# Designing a minibinder for an LprI domain protein

The target is a lysozyme inhibitor LprI N-terminal domain-containing protein from Roseobacteraceae, possibly just one domain of it.

Target sequence: MTAAALLFALPLTIAARADTISERQLSADYAVCLGRLTAVTEHMWLMQDPLADALALRRDWVKALYDATRLLLPGDTPLREQHMMLRIRARRDQEQLLEAGAFSKDSRRARMAEATATRQLFTCHQLVTR

Starting binder: MRSFLARFMRAYLEELIEDSDISPDEIEEVASDAYAFLLDLILEFLRLASDSGSDSDSDREEVSRELEQFFSLMEMFGELAEEAER

Backbone model:
């Protein structure tokens, strides 16, 4: 009986530690993706893309996940500031890629920017389709 | 082509094919994810249009145009996947 109880306890302890690490990483990933989706939805609105409102719903879903995972983390100032900076930097970096893809006169740089912007968007899509 | 997402997806898939280090299985997975993503957005667009109560020729043409872009991307995916299997 005691050996069986120990075997069941070990997986729970490992899972608890993995969940804490996963929540911190997941919150950071959502911060990055919130920044990226914000930039893409703003760009799509500017370009009058008919899919802009549909993507904005996806952005709002990511924001809700981000807010929820942040509630599970310690409220210390460095972690909150780190995630805010990740979001702001991700938005700016994504904006630059979208602008290069749409407006660069160097067709090779525009194509590379388009490809990079799409890859970064798909990383975020994969994050939320689980 | 009104949606830049279809154009951006084409650029991304073309870049993957040019990368000699990417396996055919990875290319197929990315392309499948791209199709699912675009299809999800088109379905959500249709849902939003339905909620507004719009059933105009303009909305029908917009859906038809997006589906044509989607089918064009599927054809390119088939060609790229066949090439990558070599």

All structures and binding changes here are computed predictions, not experimental observations.

## Candidate 1

Problem: How do Leu38Val and Leu41Phe, in binder helix 2, affect the starting design?

Solution: The candidate ranks lower, so the start remains the incumbent. Leu41 nestles against target Leu51, Ala54 and Leu55, while Leu38 only grazes that leucine-rich patch. Phenylalanine may be too bulky, but no reliable binding pose emerges to check this.

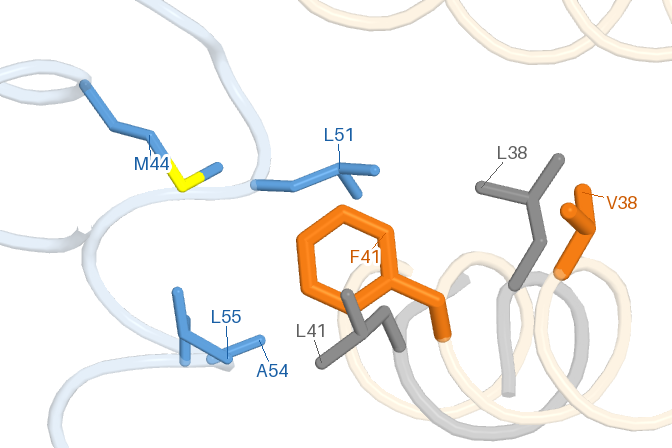
Leu41Phe and Leu38Val overlaid on the earlier pose near target Leu51, Ala54 and Leu55, with old side chains gray, new ones orange and target residues blue. Each close-up shows one of several predicted models, with close polar atoms joined by dashes; the text counts only contacts that most of the models share.

## Candidate 2

Problem: What follows from Phe4Lys in helix 1 with Asp40Thr in helix 2?

Solution: The pair is expected to hurt, and its pose is uncertain. Phe4 lies against target His43, Met44 and Leu98, a largely nonpolar surface that probably suits charged lysine poorly. Asp40 makes only marginal contact.

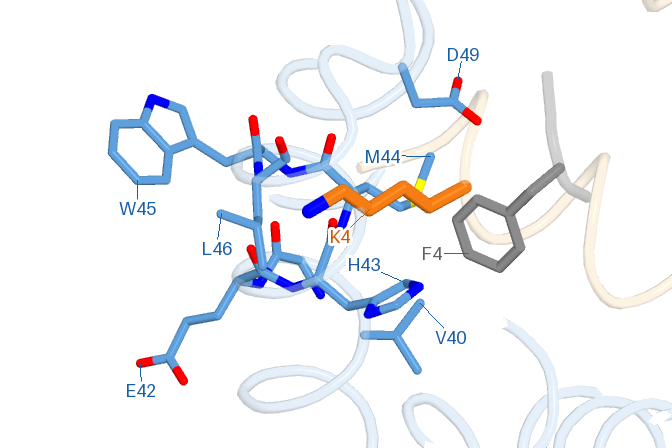
Phe4Lys overlaid on the earlier pose near target His43, Met44 and Asp49.

## Candidate 3

Problem: How do Glu15His, in helix 1, and Asp40Arg fare?

Solution: They underperform in silico, with no dependable pose. Glu15 rests on target Met112 and Ala115. Arginine at binder position 40 could be repelled by nearby target Arg58, though either mutation may be responsible.

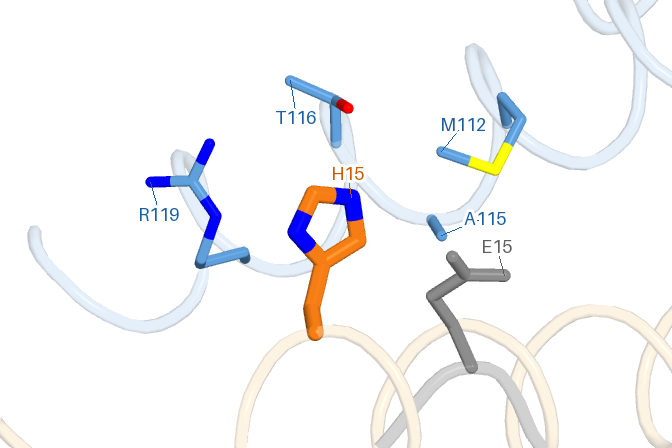
Glu15His overlaid on the earlier pose near target Met112, Ala115 and Arg119.

## Candidate 4

Problem: What does Ala11Trp do in helix 1?

Solution: It is predicted to be deleterious. Ala11 sits just within reach of target Arg111, Glu114 and Ala115. The gap is probably too small for tryptophan, although the new pose is unreliable.

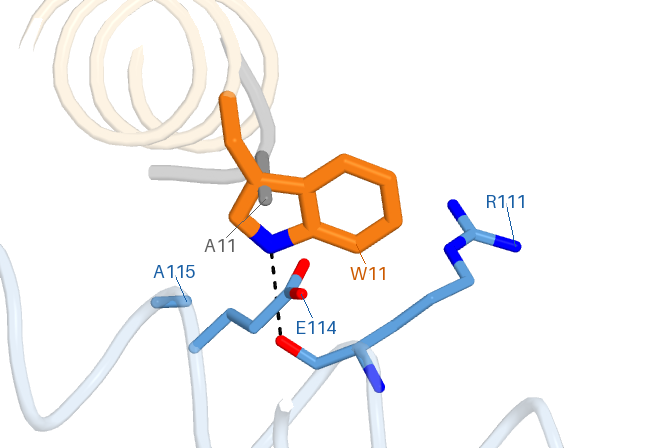
Ala11Trp beside target Arg111, Glu114 and Ala115.

## Candidate 5

Problem: Does Phe8Tyr, in helix 1, help or hurt?

Solution: It ranks higher and becomes the incumbent. Like phenylalanine, tyrosine packs against target Leu98, Glu114 and Ala117, but its hydroxyl adds a hydrogen bond to that leucine's backbone. This bond may contribute, as may new contacts elsewhere, including binder Asp40 with target His125.

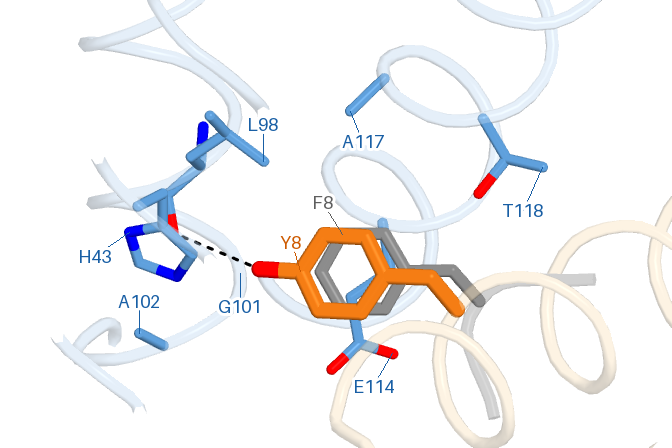
Phe8Tyr among target Leu98, Gly101, Glu114, Ala117 and Thr118.

## Candidate 6

Problem: How do Asp33Glu and Ala34Leu in helix 2, plus Glu66Thr in helix 3, compare with the incumbent?

Solution: They are computed to be strongly favorable and are carried forward. Glu33 preserves the hydrogen bond to target Gln126, and Leu34 offers target Phe122 more nonpolar surface than alanine, plausibly improving packing. Thr66 gives up a faint contact with target Pro50. Individual contributions cannot be separated.

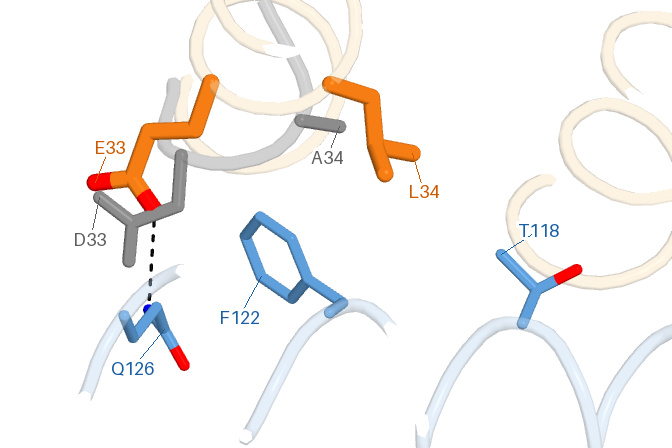
Asp33Glu and Ala34Leu near target Thr118, Phe122 and Gln126.

## Candidate 7

Problem: What happens with Arg2Met, in the N-terminal loop, and Asp40Ile?

Solution: This candidate ranks lower. Arg2 hydrogen-bonds to the backbone of target Gln48, whereas methionine, lacking a side-chain donor, makes no lasting contact. That loss may matter, since Ile40 stays as peripheral as aspartate.

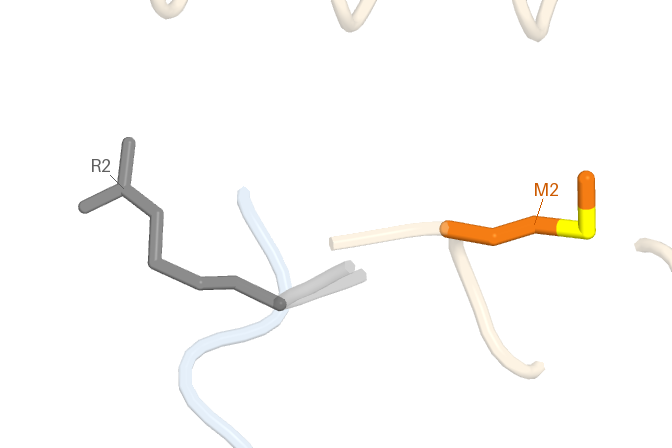
Arg2Met with the old binder overlaid on the new pose and no target residue near enough to draw.

## Candidate 8

Problem: What is the effect of Tyr12His in helix 1 with Phe45Trp in helix 2?

Solution: The pair is expected to hurt badly. His12 retains tyrosine's contacts with target Ala115, Thr118 and Arg119 but loses Phe122, perhaps because it is shorter. Trp45 keeps target Leu51 but loses Pro50. Either change could drive the decline.

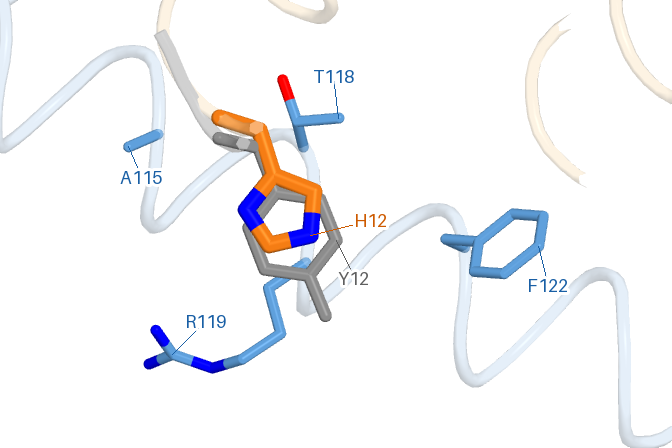
Tyr12His beside target Ala115, Thr118, Arg119 and Phe122.

## Candidate 9

Problem: How does a candidate with Leu5Met in helix 1, plus Glu33Gln and Glu44Tyr in helix 2, rank?

Solution: Lower than the incumbent. Each position keeps its target partners: Met5 meets Met44, Gln33 meets Phe122 and Gln126, and Tyr44 meets Ala54 and Leu57. These contacts do not explain the result, although packing around target Pro50 and Leu51 thins and the binder loses negative charge.

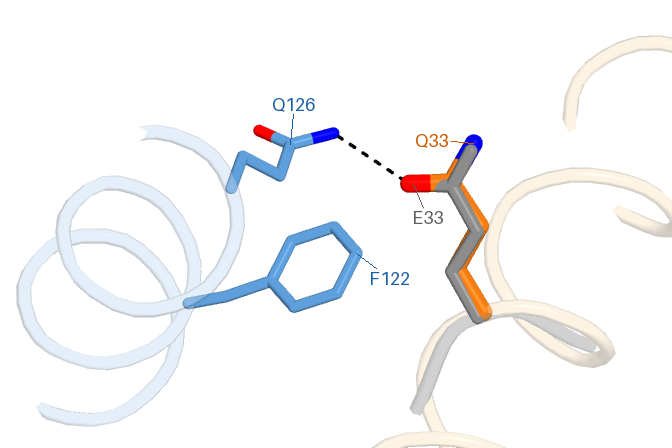
Glu33Gln beside target Phe122 and Gln126.

## Candidate 10

Problem: What do Phe4His and Leu34Glu do together?

Solution: They are predicted to be strongly deleterious, leaving no trustworthy pose. Phe4 covers target Met44 and Leu98, and Leu34 covers target Phe122. Placing polar groups on these greasy patches probably costs hydration without compensation.

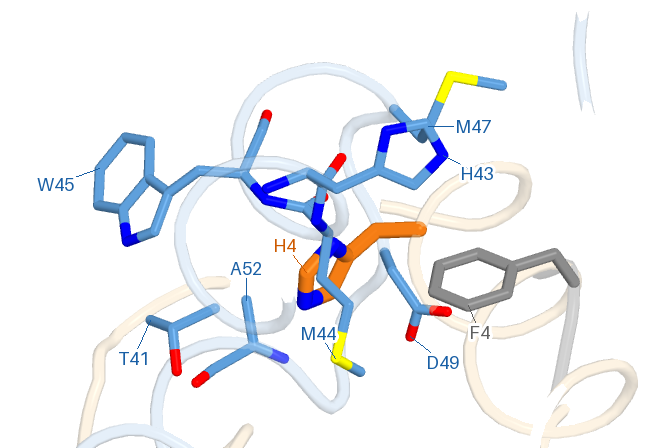
Phe4His overlaid on the earlier pose near target His43, Met44, Met47 and Asp49.

## Candidate 11

Problem: How do Tyr8Phe and Glu18Asp, both in helix 1, fare?

Solution: They are predicted to be neutral, and the incumbent stays. Phe8 keeps the ring packing but loses hydrogen bonds to the backbone of target Leu98 and Ala102. Shorter Asp18 loses the salt bridge to target Arg111. Neither interaction appears essential here, which tempers the hydroxyl explanation for candidate 5.

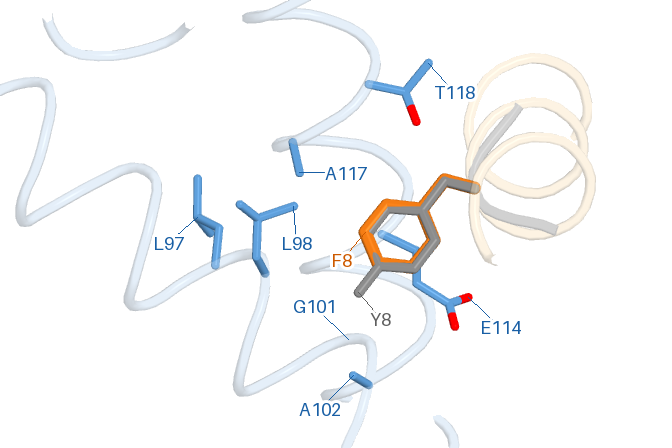
Tyr8Phe among target Leu98, Ala102, Glu114 and Ala117.

## Candidate 12

Problem: What comes of Tyr35Leu and Phe45Arg in helix 2?

Solution: The candidate outperforms the incumbent in silico and replaces it. Position 35 makes no stable target contact before or after. Arg45 trades packing on target Pro50 and Leu51 for a hydrogen bond to the proline's backbone, while binder Ser3 now touches both residues. This edge apparently accommodates a flexible polar side chain.

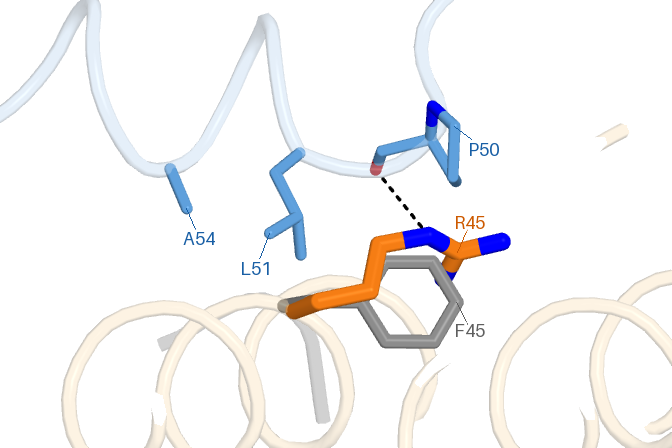
Phe45Arg near target Pro50, Leu51 and Ala54.

## Candidate 13

Problem: Do Phe4Ile and Ala11Thr help or hurt?

Solution: Together they are expected to help, and both are kept. Ile4 stays nonpolar, leaving target His43, Met44 and Leu98 for Met47 while retaining its backbone hydrogen bond to target Asp49. Thr11, far smaller than tryptophan, touches target Arg111 and hydrogen-bonds to Glu114, a plausible source of gain.

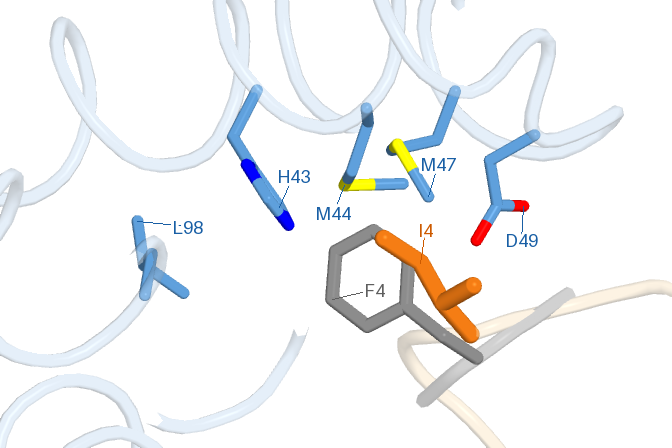
Phe4Ile near target His43, Met44, Met47, Asp49 and Leu98.

## Candidate 14

Problem: How do Ala6Pro and Glu15Leu, in helix 1, perform?

Solution: They are computed to be favorable, giving a new incumbent. Leu15 forfeits glutamate's salt bridge with target Arg111 but packs against that residue, Met112 and Ala115, suggesting that nonpolar coverage suits this spot. Position 6 has no persistent target contact either way, so any effect of proline is probably indirect.

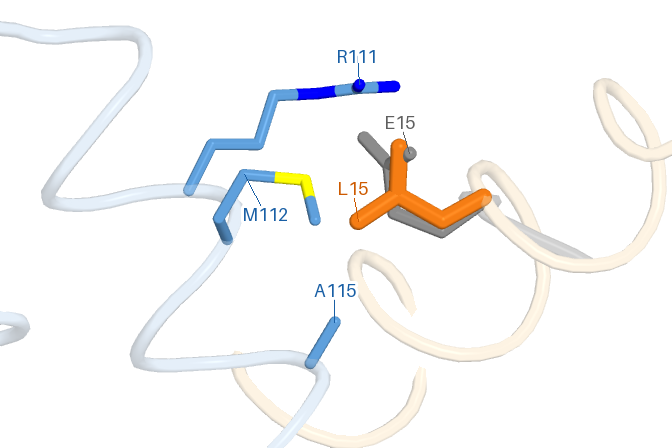
Glu15Leu beside target Arg111, Met112 and Ala115.

## Candidate 15

Problem: What results from Met9Ala in helix 1 and Leu48Arg in helix 2?

Solution: The candidate underperforms in silico. Arg48 gains a salt bridge to target Asp53 but abandons leucine's packing on target Leu57, possibly a poor trade because exposed salt bridges often add little. Both Met9 and Ala9 merely brush target Thr118.

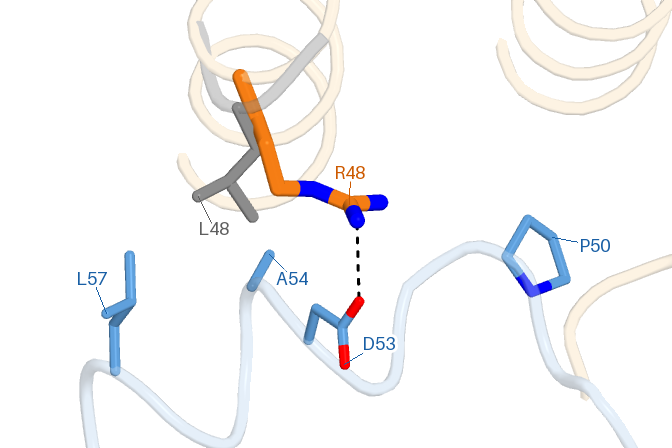
Leu48Arg near target Pro50, Asp53, Ala54 and Leu57.

## Candidate 16

Problem: How does Leu48Arg fare alongside Leu5Val and Arg7Asp in helix 1?

Solution: The trio ranks far lower, and all three positions disengage. Shorter Val5 loses target Met44, and Arg48 loses target Asp53 and Leu57. Asp7 forfeits arginine's salt bridge to target Glu114 and may repel it instead.

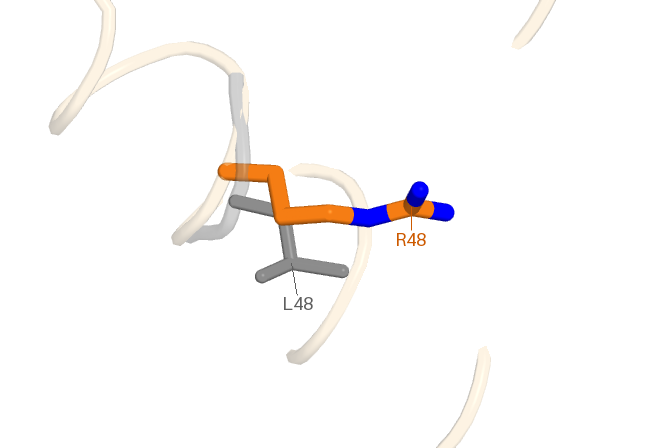
Leu48Arg with the old binder overlaid on the new pose and no target residue near enough to draw.

## What the target wants

Candidate 14 is the best overall, ranking far above the start with a confidently predicted interface. It carries Phe4Ile, Ala6Pro, Phe8Tyr, Ala11Thr, Glu15Leu, Asp33Glu, Ala34Leu, Tyr35Leu, Phe45Arg and Glu66Thr.

Final binder: MRSILPRYMRTYLELLIEDSDISPDEIEEVASELLAFLLDLILERLRLASDSGSDSDSDREEVSRTLEQFFSLMEMFGELAEEAER

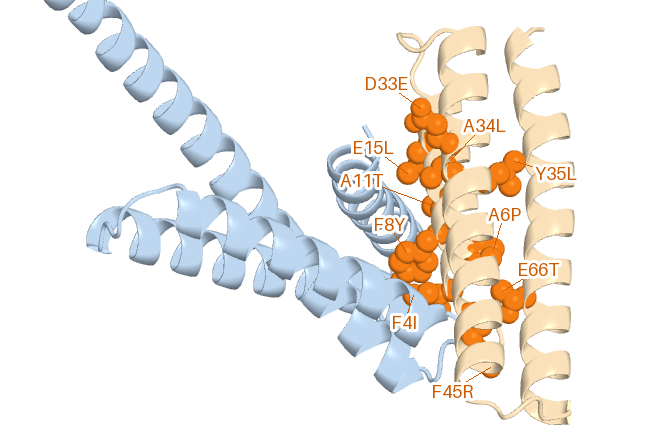
The final complex, with the target pale blue, the binder pale orange and side chains that differ from the start as orange spheres.

Most mutations are tested in groups, so individual preferences are inferences. On binder helix 1, the predictions favor nonpolar residues at 4 and 5 against target Met44, an aromatic ring at 8 against target Leu98 and Ala117, and tyrosine at 12 over target Ala115 and Thr118. They also favor Arg7 and a small residue such as Thr11 facing target Glu114, and Leu15 on target Met112.

On binder helix 2, they favor hydrophobic packing: Leu34 on target Phe122, Phe37 on target Leu55 and Leu121, Leu41 on target Leu51 and Ala54, and Leu48 on target Leu57. In the final model, binder Glu33 and Glu44 flank this packing with salt bridges to target Arg130 and Arg58, respectively. Arg45 is accepted, though its hydrogen bond does not persist.

The predictions argue against tryptophan at binder position 11 and, less directly, against polar residues at 4 or 34, extra bulk at 41, histidine at 12, aspartate at 7 and arginine at 48.